The target is a bacterial polyketide cyclase.

Target sequence: MRMTKKFKMQIAANHVNLYKWVTEMTPAEYESFSKGHKAMGSYFEDGEFYMVNVENMGNEMIVQHYQLKEHTDDHLRFYSDRTKAYICRWIPAIVGVPWEMKVTPIDNTSCELSCTIGADFPSRLLAFAAWINGFGGFFMRKHLADEGEKFAKDIENKFNK

Starting minibinder sequence: DKLFDEYKKKVEKALSDLMSFVADHEKSGDENLEPVYDAMFKFQDEVDKLTDDFYDSVDEKEYEEDVDKFLEKVFREARIFLIKFLLNR

Predicted starting complex, target first:
């Protein structure tokens, strides 16, 4: 399951540096971007960037163990291959979570931030059970709406010089 | 509001299509659940597409609350229907 939302920013695309933005993010800033954002820590190991996020997703508290898989100034692709989730509050599962951000120019003074998040369940039965238990519907859209608008504003403020 | 009413009709049709498919699958006696999973995910994808198309045609902030309330009802109905299908197997 994947959901993408787009946010307009009043900043030229070539002024944005997504890698700098995410690697310099503080735990306090992360917590300010959504009520569901509970904690964050990031680190480098063997030249790779990692980010551990604790957040509420639907009815569940989840811990994502993101590794930055690809990056450019205008593109980030994270994947967490060992997100711990509790399906129906009782069934522990390991879920894959993609997180992607992309900046596309609109004109010389504005650009578009595209934010994608998803969930890869270890089986179709677990995906179906999770969908019924509350992962289905529109909660991913609402989660992206809350955090993505805040991301876009923070990027706009930090790089609009 | 004509655009919002048209959006709601399209979403309700998608729900009806899901329910009809699952009901027909149940009548067929096919014990394979994979087509039911596919129908559910197709329903999710179609509602997401319809919602994106609607928000592209209007000011999203003016409609967010009404869309959320409508979709809460739609997905609750779908979830209850699918739970009943599973319990009656």
């Amino acid at each position: 399951m994947r959901m993408t939302k787009k946010f307009k920013m009043q900043i030229a695309a070539n002024h944005v540096n997504l890698y700098k933005w995410v690697t310099e993010m503080t735990p306090a800033e992360y917590e300010s971007f959504s009520k569901g954002h509970k904690a964050m820590g990031s680190y480098f190991e063997d030249g790779e960037f990692y980010m551990v996020n604790v957040e509420n997703m639907g009815n569940e508290m989840i811990v994502q163990h993101y590794q930055l898989k690809e990056h450019t100034d205008d593109h980030l692709r994270f994947y967490s291959d060992r997100t711990k989730a509790y399906i129906c509050r009782w069934i522990p599962a390991i879920v894959g979570v993609p997180w992607e951000m992309k900046v596309t120019p609109i004109d010389n003074t504005s650009c578009e931030l595209s934010c994608t998040i998803g969930a890869d369940f270890p089986s179709r039965l677990l995906a179906f059970a999770a969908w019924i238990n509350g992962f289905g519907g529109f909660f991913m859209r609402k989660h992206l709406a809350d955090e993505g608008e805040k991301f876009a504003k923070d990027i706009e403020n930090k790089f609009n010089k | 509001d004509k655009l919002f009413d048209e959006y709601k009709k399209k979403v309700e049709k998608a729900l009806s299509d899901l329910m009809s498919f699952v009901a027909d699958h149940e009548k067929s006696g096919d014990e394979n659940l994979e087509p039911v999973y596919d129908a559910m995910f197709k329903f999710q994808d179609e509602v997401d597409k319809l919602t994106d198309d609607f928000y592209d045609s209007v000011d999203e902030k003016e409609y967010e609350e009404d869309v959320d309330k409508f979709l809460e009802k739609v997905f609750r109905e779908a979830r209850i229907f699918l739970i009943k299908f599973l319990l009656n197997r």

All structures and outcomes here are computational predictions, not measurements.

## Step 1: Y37F

The Y37F variant is predicted to bind more strongly than the starting design. On the binder's helix 2, Tyr37 lies against target Arg124, Leu125 and Phe128, and Phe37 keeps the same partners. Dropping the hydroxyl may suit this largely nonpolar patch, though the contacts show no difference. Y37F is carried forward in the running best.

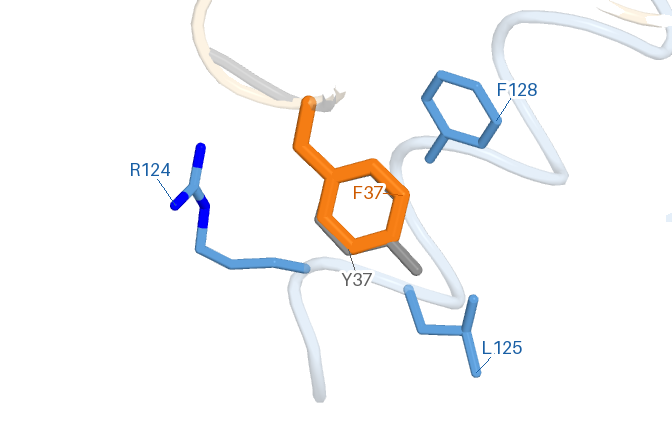
Y37F beside target Arg124, Leu125 and Phe128, with the old side chain gray, the new one orange and target residues blue. The close-ups each come from a single predicted structure, whose polar contacts are dashed; only those that persist from model to model count as bonds in the text.

## Step 2: Y55F

What Y55F does to predicted binding is weaken it sharply. Binder Tyr55, on helix 2, only grazes target Arg141, and Phe55 has no lasting target contact. A backbone hydrogen bond between binder Asp48 and Arg141 also disappears. The cost may therefore be indirect, since the tyrosine's own contact hardly explains it. The running best stands.

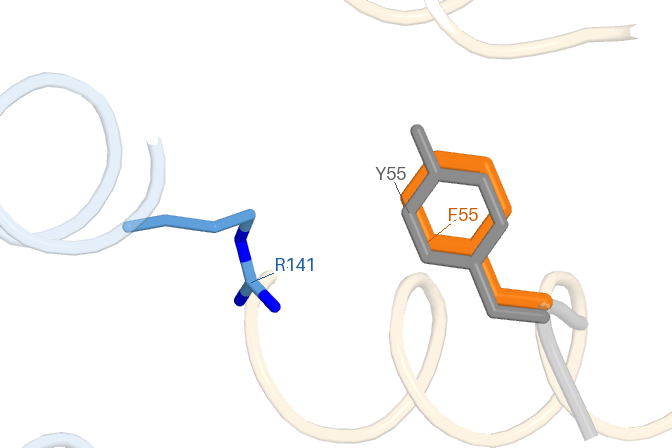
Y55F with target Arg141.

## Step 3: T51I+Y55F+D68A

The T51I+Y55F+D68A mutant looks like an improvement in the prediction. The binder shifts on the target. On its helix 2, Ile51 and Phe55 meet target Phe138, whereas Thr51 and Tyr55 lay by target Arg141. On its helix 3, Ala68 stays against Phe138 but gives up Asp68's salt bridge to target Lys142.

Elsewhere, binder Phe41, Phe43 and Gln44 gain packing against target Arg124, Phe128 and Trp131, respectively. Binder Val36 and Phe37 leave Phe128, and binder Met40 leaves Trp131.

A more hydrophobic surround for Phe138 plausibly helps, but no single mutation can take the credit. Y55F, harmful alone, evidently depends on its context. All three join Y37F in the running best.

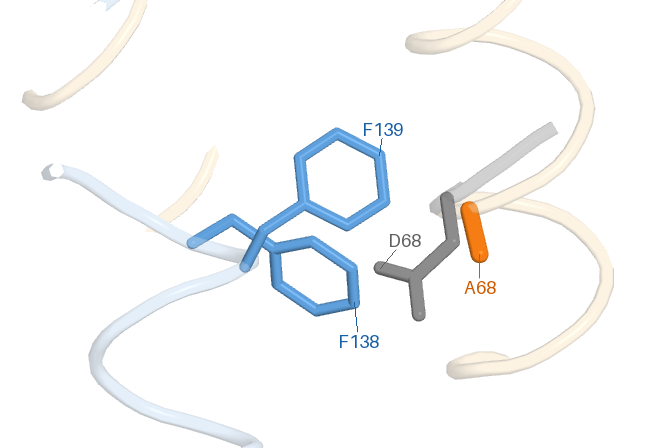
D68A with target Phe138 and Phe139, the old binder overlaid on the new pose.

## Step 4: D48F+D52E+E64W

For D48F+D52E+E64W, computed binding is far weaker than that of the running best. Beforehand, binder Asp48 rests against target Trp131 and hydrogen-bonds to it, and binder Asp52 brushes target Arg141, both from helix 2. Binder Glu64, on helix 3, touches target Lys142. The mutant cannot be placed reliably, so its contacts are unknown. Losing the hydrogen bond while adding bulky rings is one possible cause. The set is dropped.

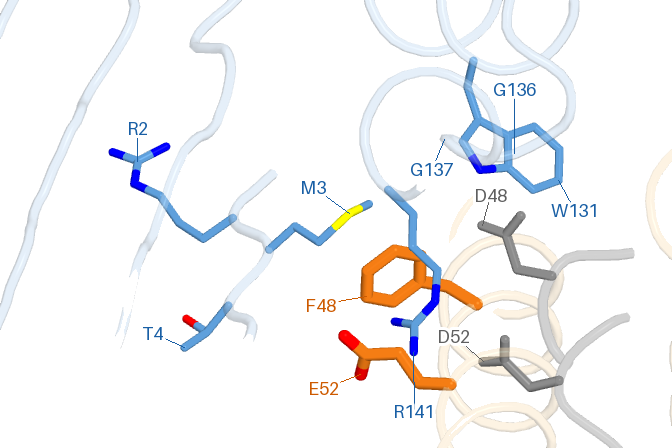
D48F and D52E with target residues including Trp131, Gly137 and Arg141.

## Step 5: Q44M

Q44M leaves modelled binding about as it is. Gln44, on the binder's helix 2, lies against target Trp131, and methionine does likewise. Both are flexible and similar in length, which may matter more here than polarity. The running best keeps Gln44.

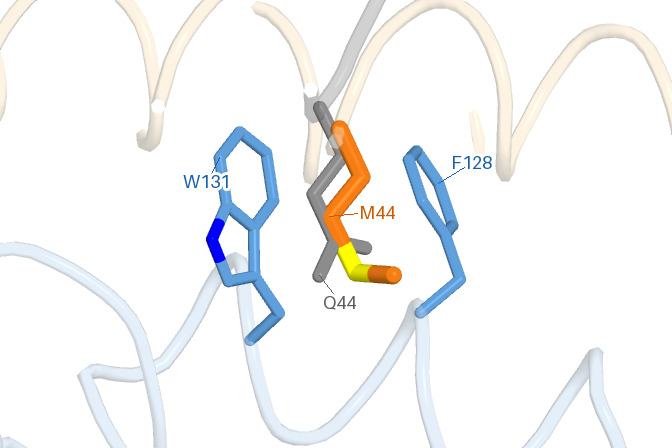
Q44M beside target Phe128 and Trp131.

## Step 6: E64S

Honestly, the E64S mutant looks like a wash in the model. Binder Glu64 leans on target Lys142, while the shorter serine only skims it and target Phe138. Neighbouring binder Glu65 picks up a salt bridge to Lys142, perhaps compensating. The mutation is not kept.

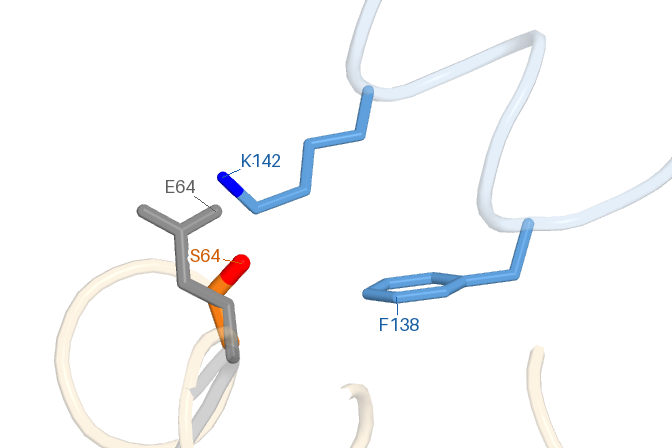
E64S with target Phe138 and Lys142.

## Step 7: E65D+A68E+L86V

The E65D+A68E+L86V variant has predicted binding on par with the running best. All three sit on the binder's helix 3. Glu68 retains alanine's contact with target Phe138 and restores a salt bridge to target Lys142. Asp65 just reaches that lysine, where Glu65 had no stable partner, and Val86, like Leu86, scarcely meets target Leu125. Binder Arg79 also gains contact with target Asn133. The salt bridge brings no net benefit in this combination, possibly because a charge beside Phe138 is costly to desolvate. None is carried forward.

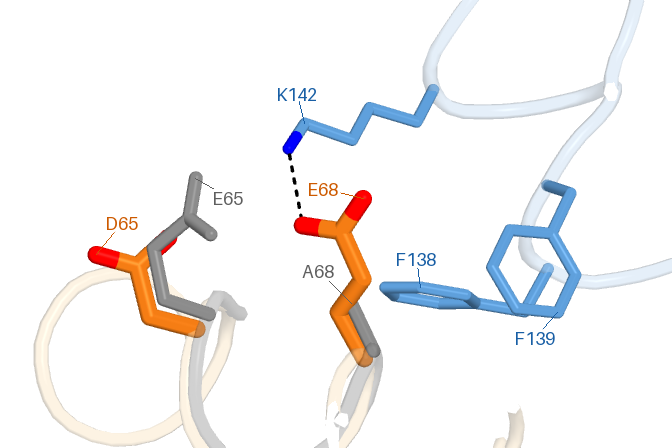
A68E and E65D with target Phe138, Phe139 and Lys142.

## Step 8: M40A

What M40A does to computed binding is very little. On the binder's helix 2, alanine still touches target Phe128, as Met40 does. Binder Phe41 trades target Ala127 for Leu125, and binder Gln44 reaches Phe128 and hydrogen-bonds to target Arg124. Meanwhile, binder Asp38 loses its salt bridge to Arg124, and binder Phe43 leaves Phe128. These exchanges may cancel, and the long side chain appears dispensable. The running best is unchanged.

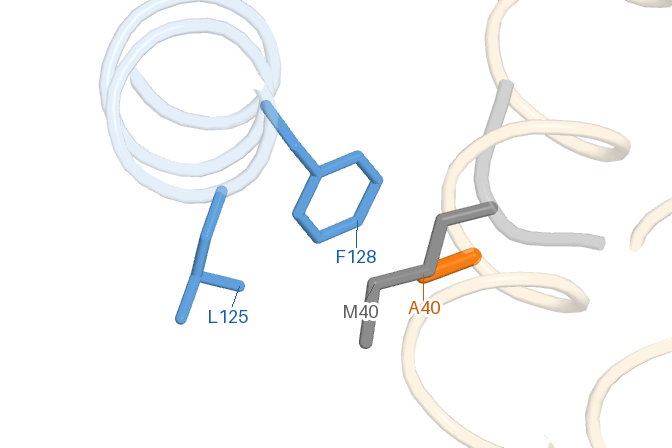
M40A beside target Leu125 and Phe128.

## Step 9: M40Y

The M40Y mutant looks like a large step backward in the prediction. Binder Tyr40 keeps methionine's contact with target Phe128 and adds target Ile132, but the binder moves. Its Phe43 and Val47 come off target Trp131, and Phe43 also leaves Phe128. New contacts, including a hydrogen bond from binder Asp48 to the backbone of target Gly137, do not make up the difference. Since alanine is tolerated here, the likely problem is a rigid ring too bulky for the existing fit. Met40 stays.

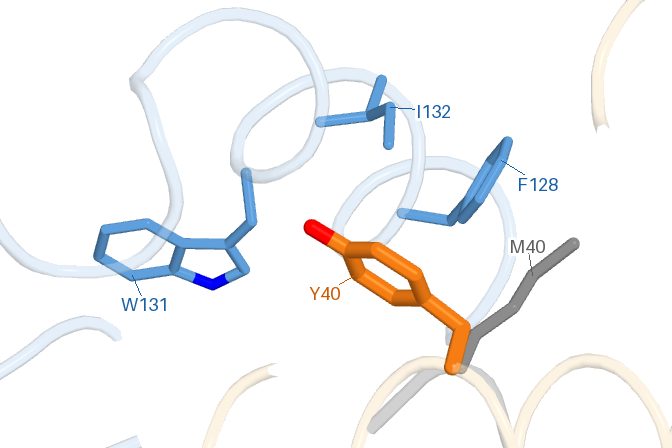
M40Y with target Phe128, Trp131 and Ile132, the old binder overlaid on the new pose.

## Step 10: Q44R+V47E+E64Y

With Q44R+V47E+E64Y, expected binding is level with that of the running best. Binder Arg44 and Glu47, on helix 2, lie against target Trp131 like their predecessors, presumably through their methylene groups. Binder Tyr64 extends beyond target Lys142 to Phe138 and Ala145. Salt bridges form from binder Glu60 and Lys61 to target Lys5 and Glu149, respectively, but binder Asp48 loses its hold on Trp131, which may offset the gains. The set is not adopted.

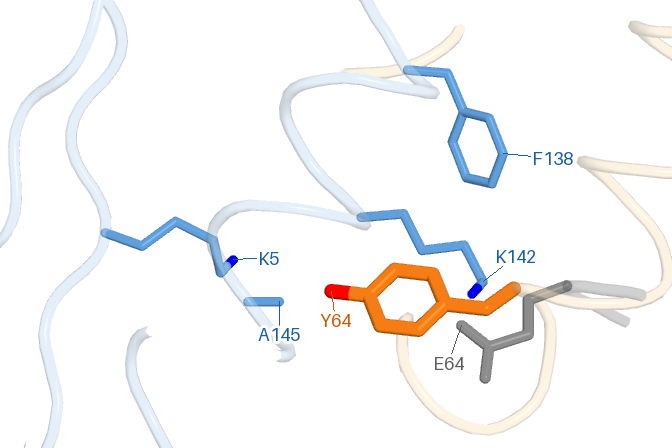
E64Y with target Lys5, Phe138, Lys142 and Ala145.

## Step 11: E64K+A68D+F75Y

E64K+A68D+F75Y greatly weakens predicted binding. Binder Lys64 leaves target Lys142 for salt bridges with target Asp146 and Glu149, while binder Asp68 pairs with Lys142 and stays against target Phe138. Also on helix 3, binder Phe75 nestles among target Trp131, Ile132 and Phe139; Tyr75 keeps Trp131 but otherwise meets target Gly137 and Phe138.

The binder repositions, and its Phe41, Phe43 and Val47 lose target Arg124, Phe128 and Trp131, respectively. A hydroxyl in a hydrophobic cluster could be responsible, but F75Y is not tested alone. All three are discarded.

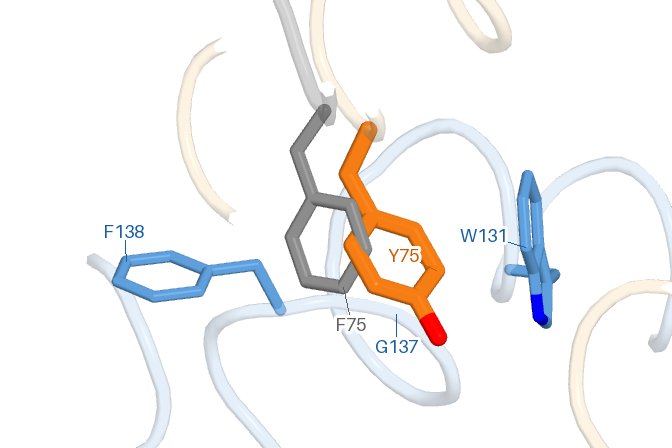
F75Y with target Trp131, Gly137 and Phe138, the old binder overlaid on the new pose.

## Step 12: M40I+E64V+E72L

In the model, the M40I+E64V+E72L mutant looks like a draw. Binder Ile40 keeps target Phe128, binder Val64 touches target Phe138 as well as Lys142, and binder Leu72, on helix 3, rests on target Phe139 as Glu72 does. Contacts around target Arg124 rearrange as in step 8. The extra hydrophobic surface seems to add little overall, and the running best stands.

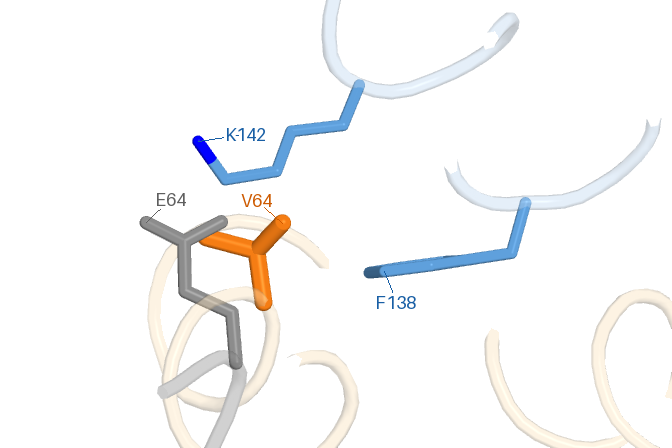
E64V beside target Phe138 and Lys142.

## Step 13: R79S

The R79S variant is computed to bind about as well as the running best. Binder Arg79, on helix 3, lies along target Ile132 and hydrogen-bonds to its backbone, whereas serine hardly reaches it. The helix 2 rearrangement of step 8 recurs. Either that compensates or the hydrogen bond contributes little. Arg79 is retained.

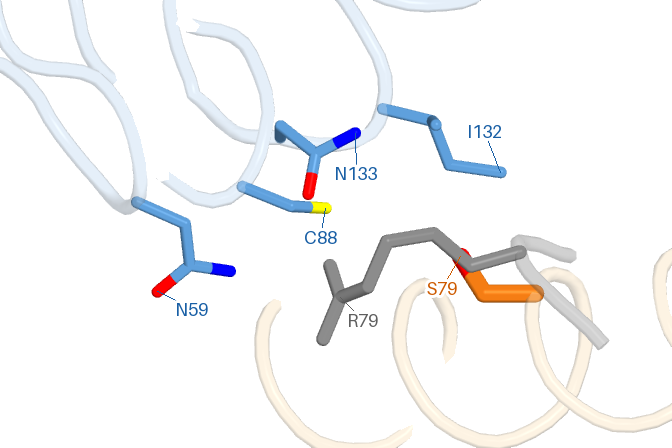
R79S with target Asn59, Cys88, Ile132 and Asn133.

## Step 14: Q44F

What Q44F does to modelled binding is weaken it. Binder Phe44 contacts target Trp131 as glutamine does, but binder Asp48 loses its packing and hydrogen bond there and pairs with target Arg141 instead. Methionine is tolerated at position 44, as is arginine in combination, so a stiff ring may fit less well than a flexible chain. Asp48 also leaves Trp131 in step 10 without a net penalty, so that loss may be only part of the explanation. Gln44 stays.

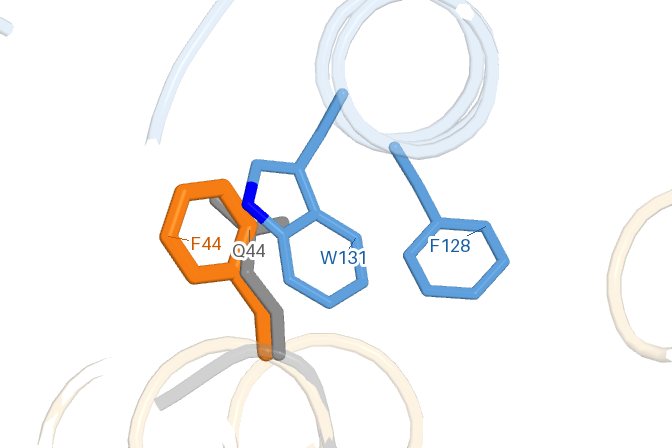
Q44F beside target Phe128 and Trp131.

## Step 15: D52W

Honestly, the D52W mutant looks like a wash for predicted binding. Binder Asp52 only brushes target Arg141, while tryptophan makes fuller contact. Aromatic rings can pair well with arginine, but here that may merely replace the aspartate's charge attraction. The mutation is not kept.

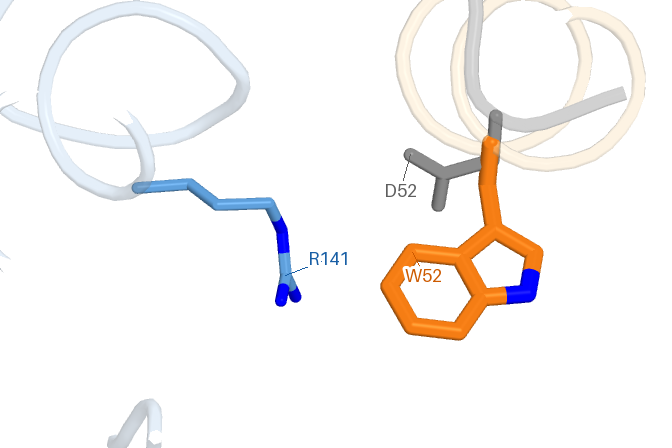
D52W with target Arg141.

## Final design

The best design overall is Y37F+T51I+Y55F+D68A, from step 3. It is predicted to bind better than the start, and its interface is modelled with confidence.

Final sequence: DKLFDEYKKKVEKALSDLMSFVADHEKSGDENLEPVFDAMFKFQDEVDKLIDDFFDSVDEKEYEEDVAKFLEKVFREARIFLIKFLLNR

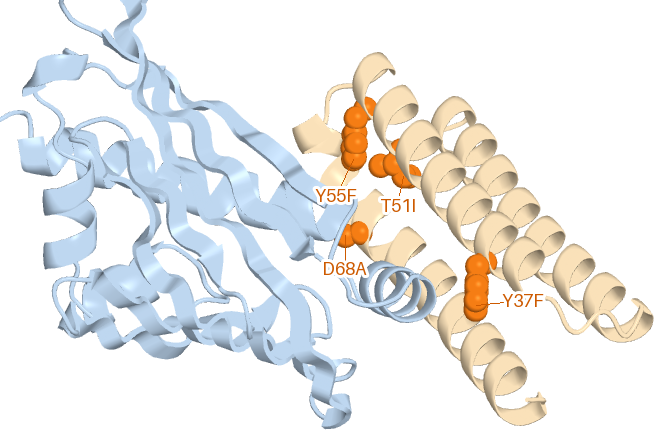
The final complex, with the target pale blue, the binder pale orange and side chains that differ from the start as orange spheres.

## What the target wants

The predictions favor hydrophobic cover from binder helices 2 and 3 over target Phe128, Trp131, Ile132, Phe138 and Phe139. Binder Phe43, Val47 and Phe75 gather around Trp131, with Phe75 also reaching Ile132 and Phe139. Binder Ile51, Phe55, Val67, Ala68 and Leu71 surround Phe138. At binder position 37, beside target Leu125, phenylalanine is preferred to tyrosine.

Acidic side chains supply polar contacts: binder Asp48 hydrogen-bonds to target Trp131, and binder Glu34 and Asp38 pair with target Arg124. Binder position 40 suits a small or aliphatic side chain and position 44 a flexible one, while 52, 64 and 79 tolerate quite different replacements.

The predictions disfavor the aromatic rings tried at binder positions 40 and 44, and Y55F without its companion mutations. Replacing binder Asp48 or Phe75 looks risky, though that evidence comes only from combinations. Added salt bridges do not reliably improve predicted binding, and the predictions favor preserving the packing around target Trp131.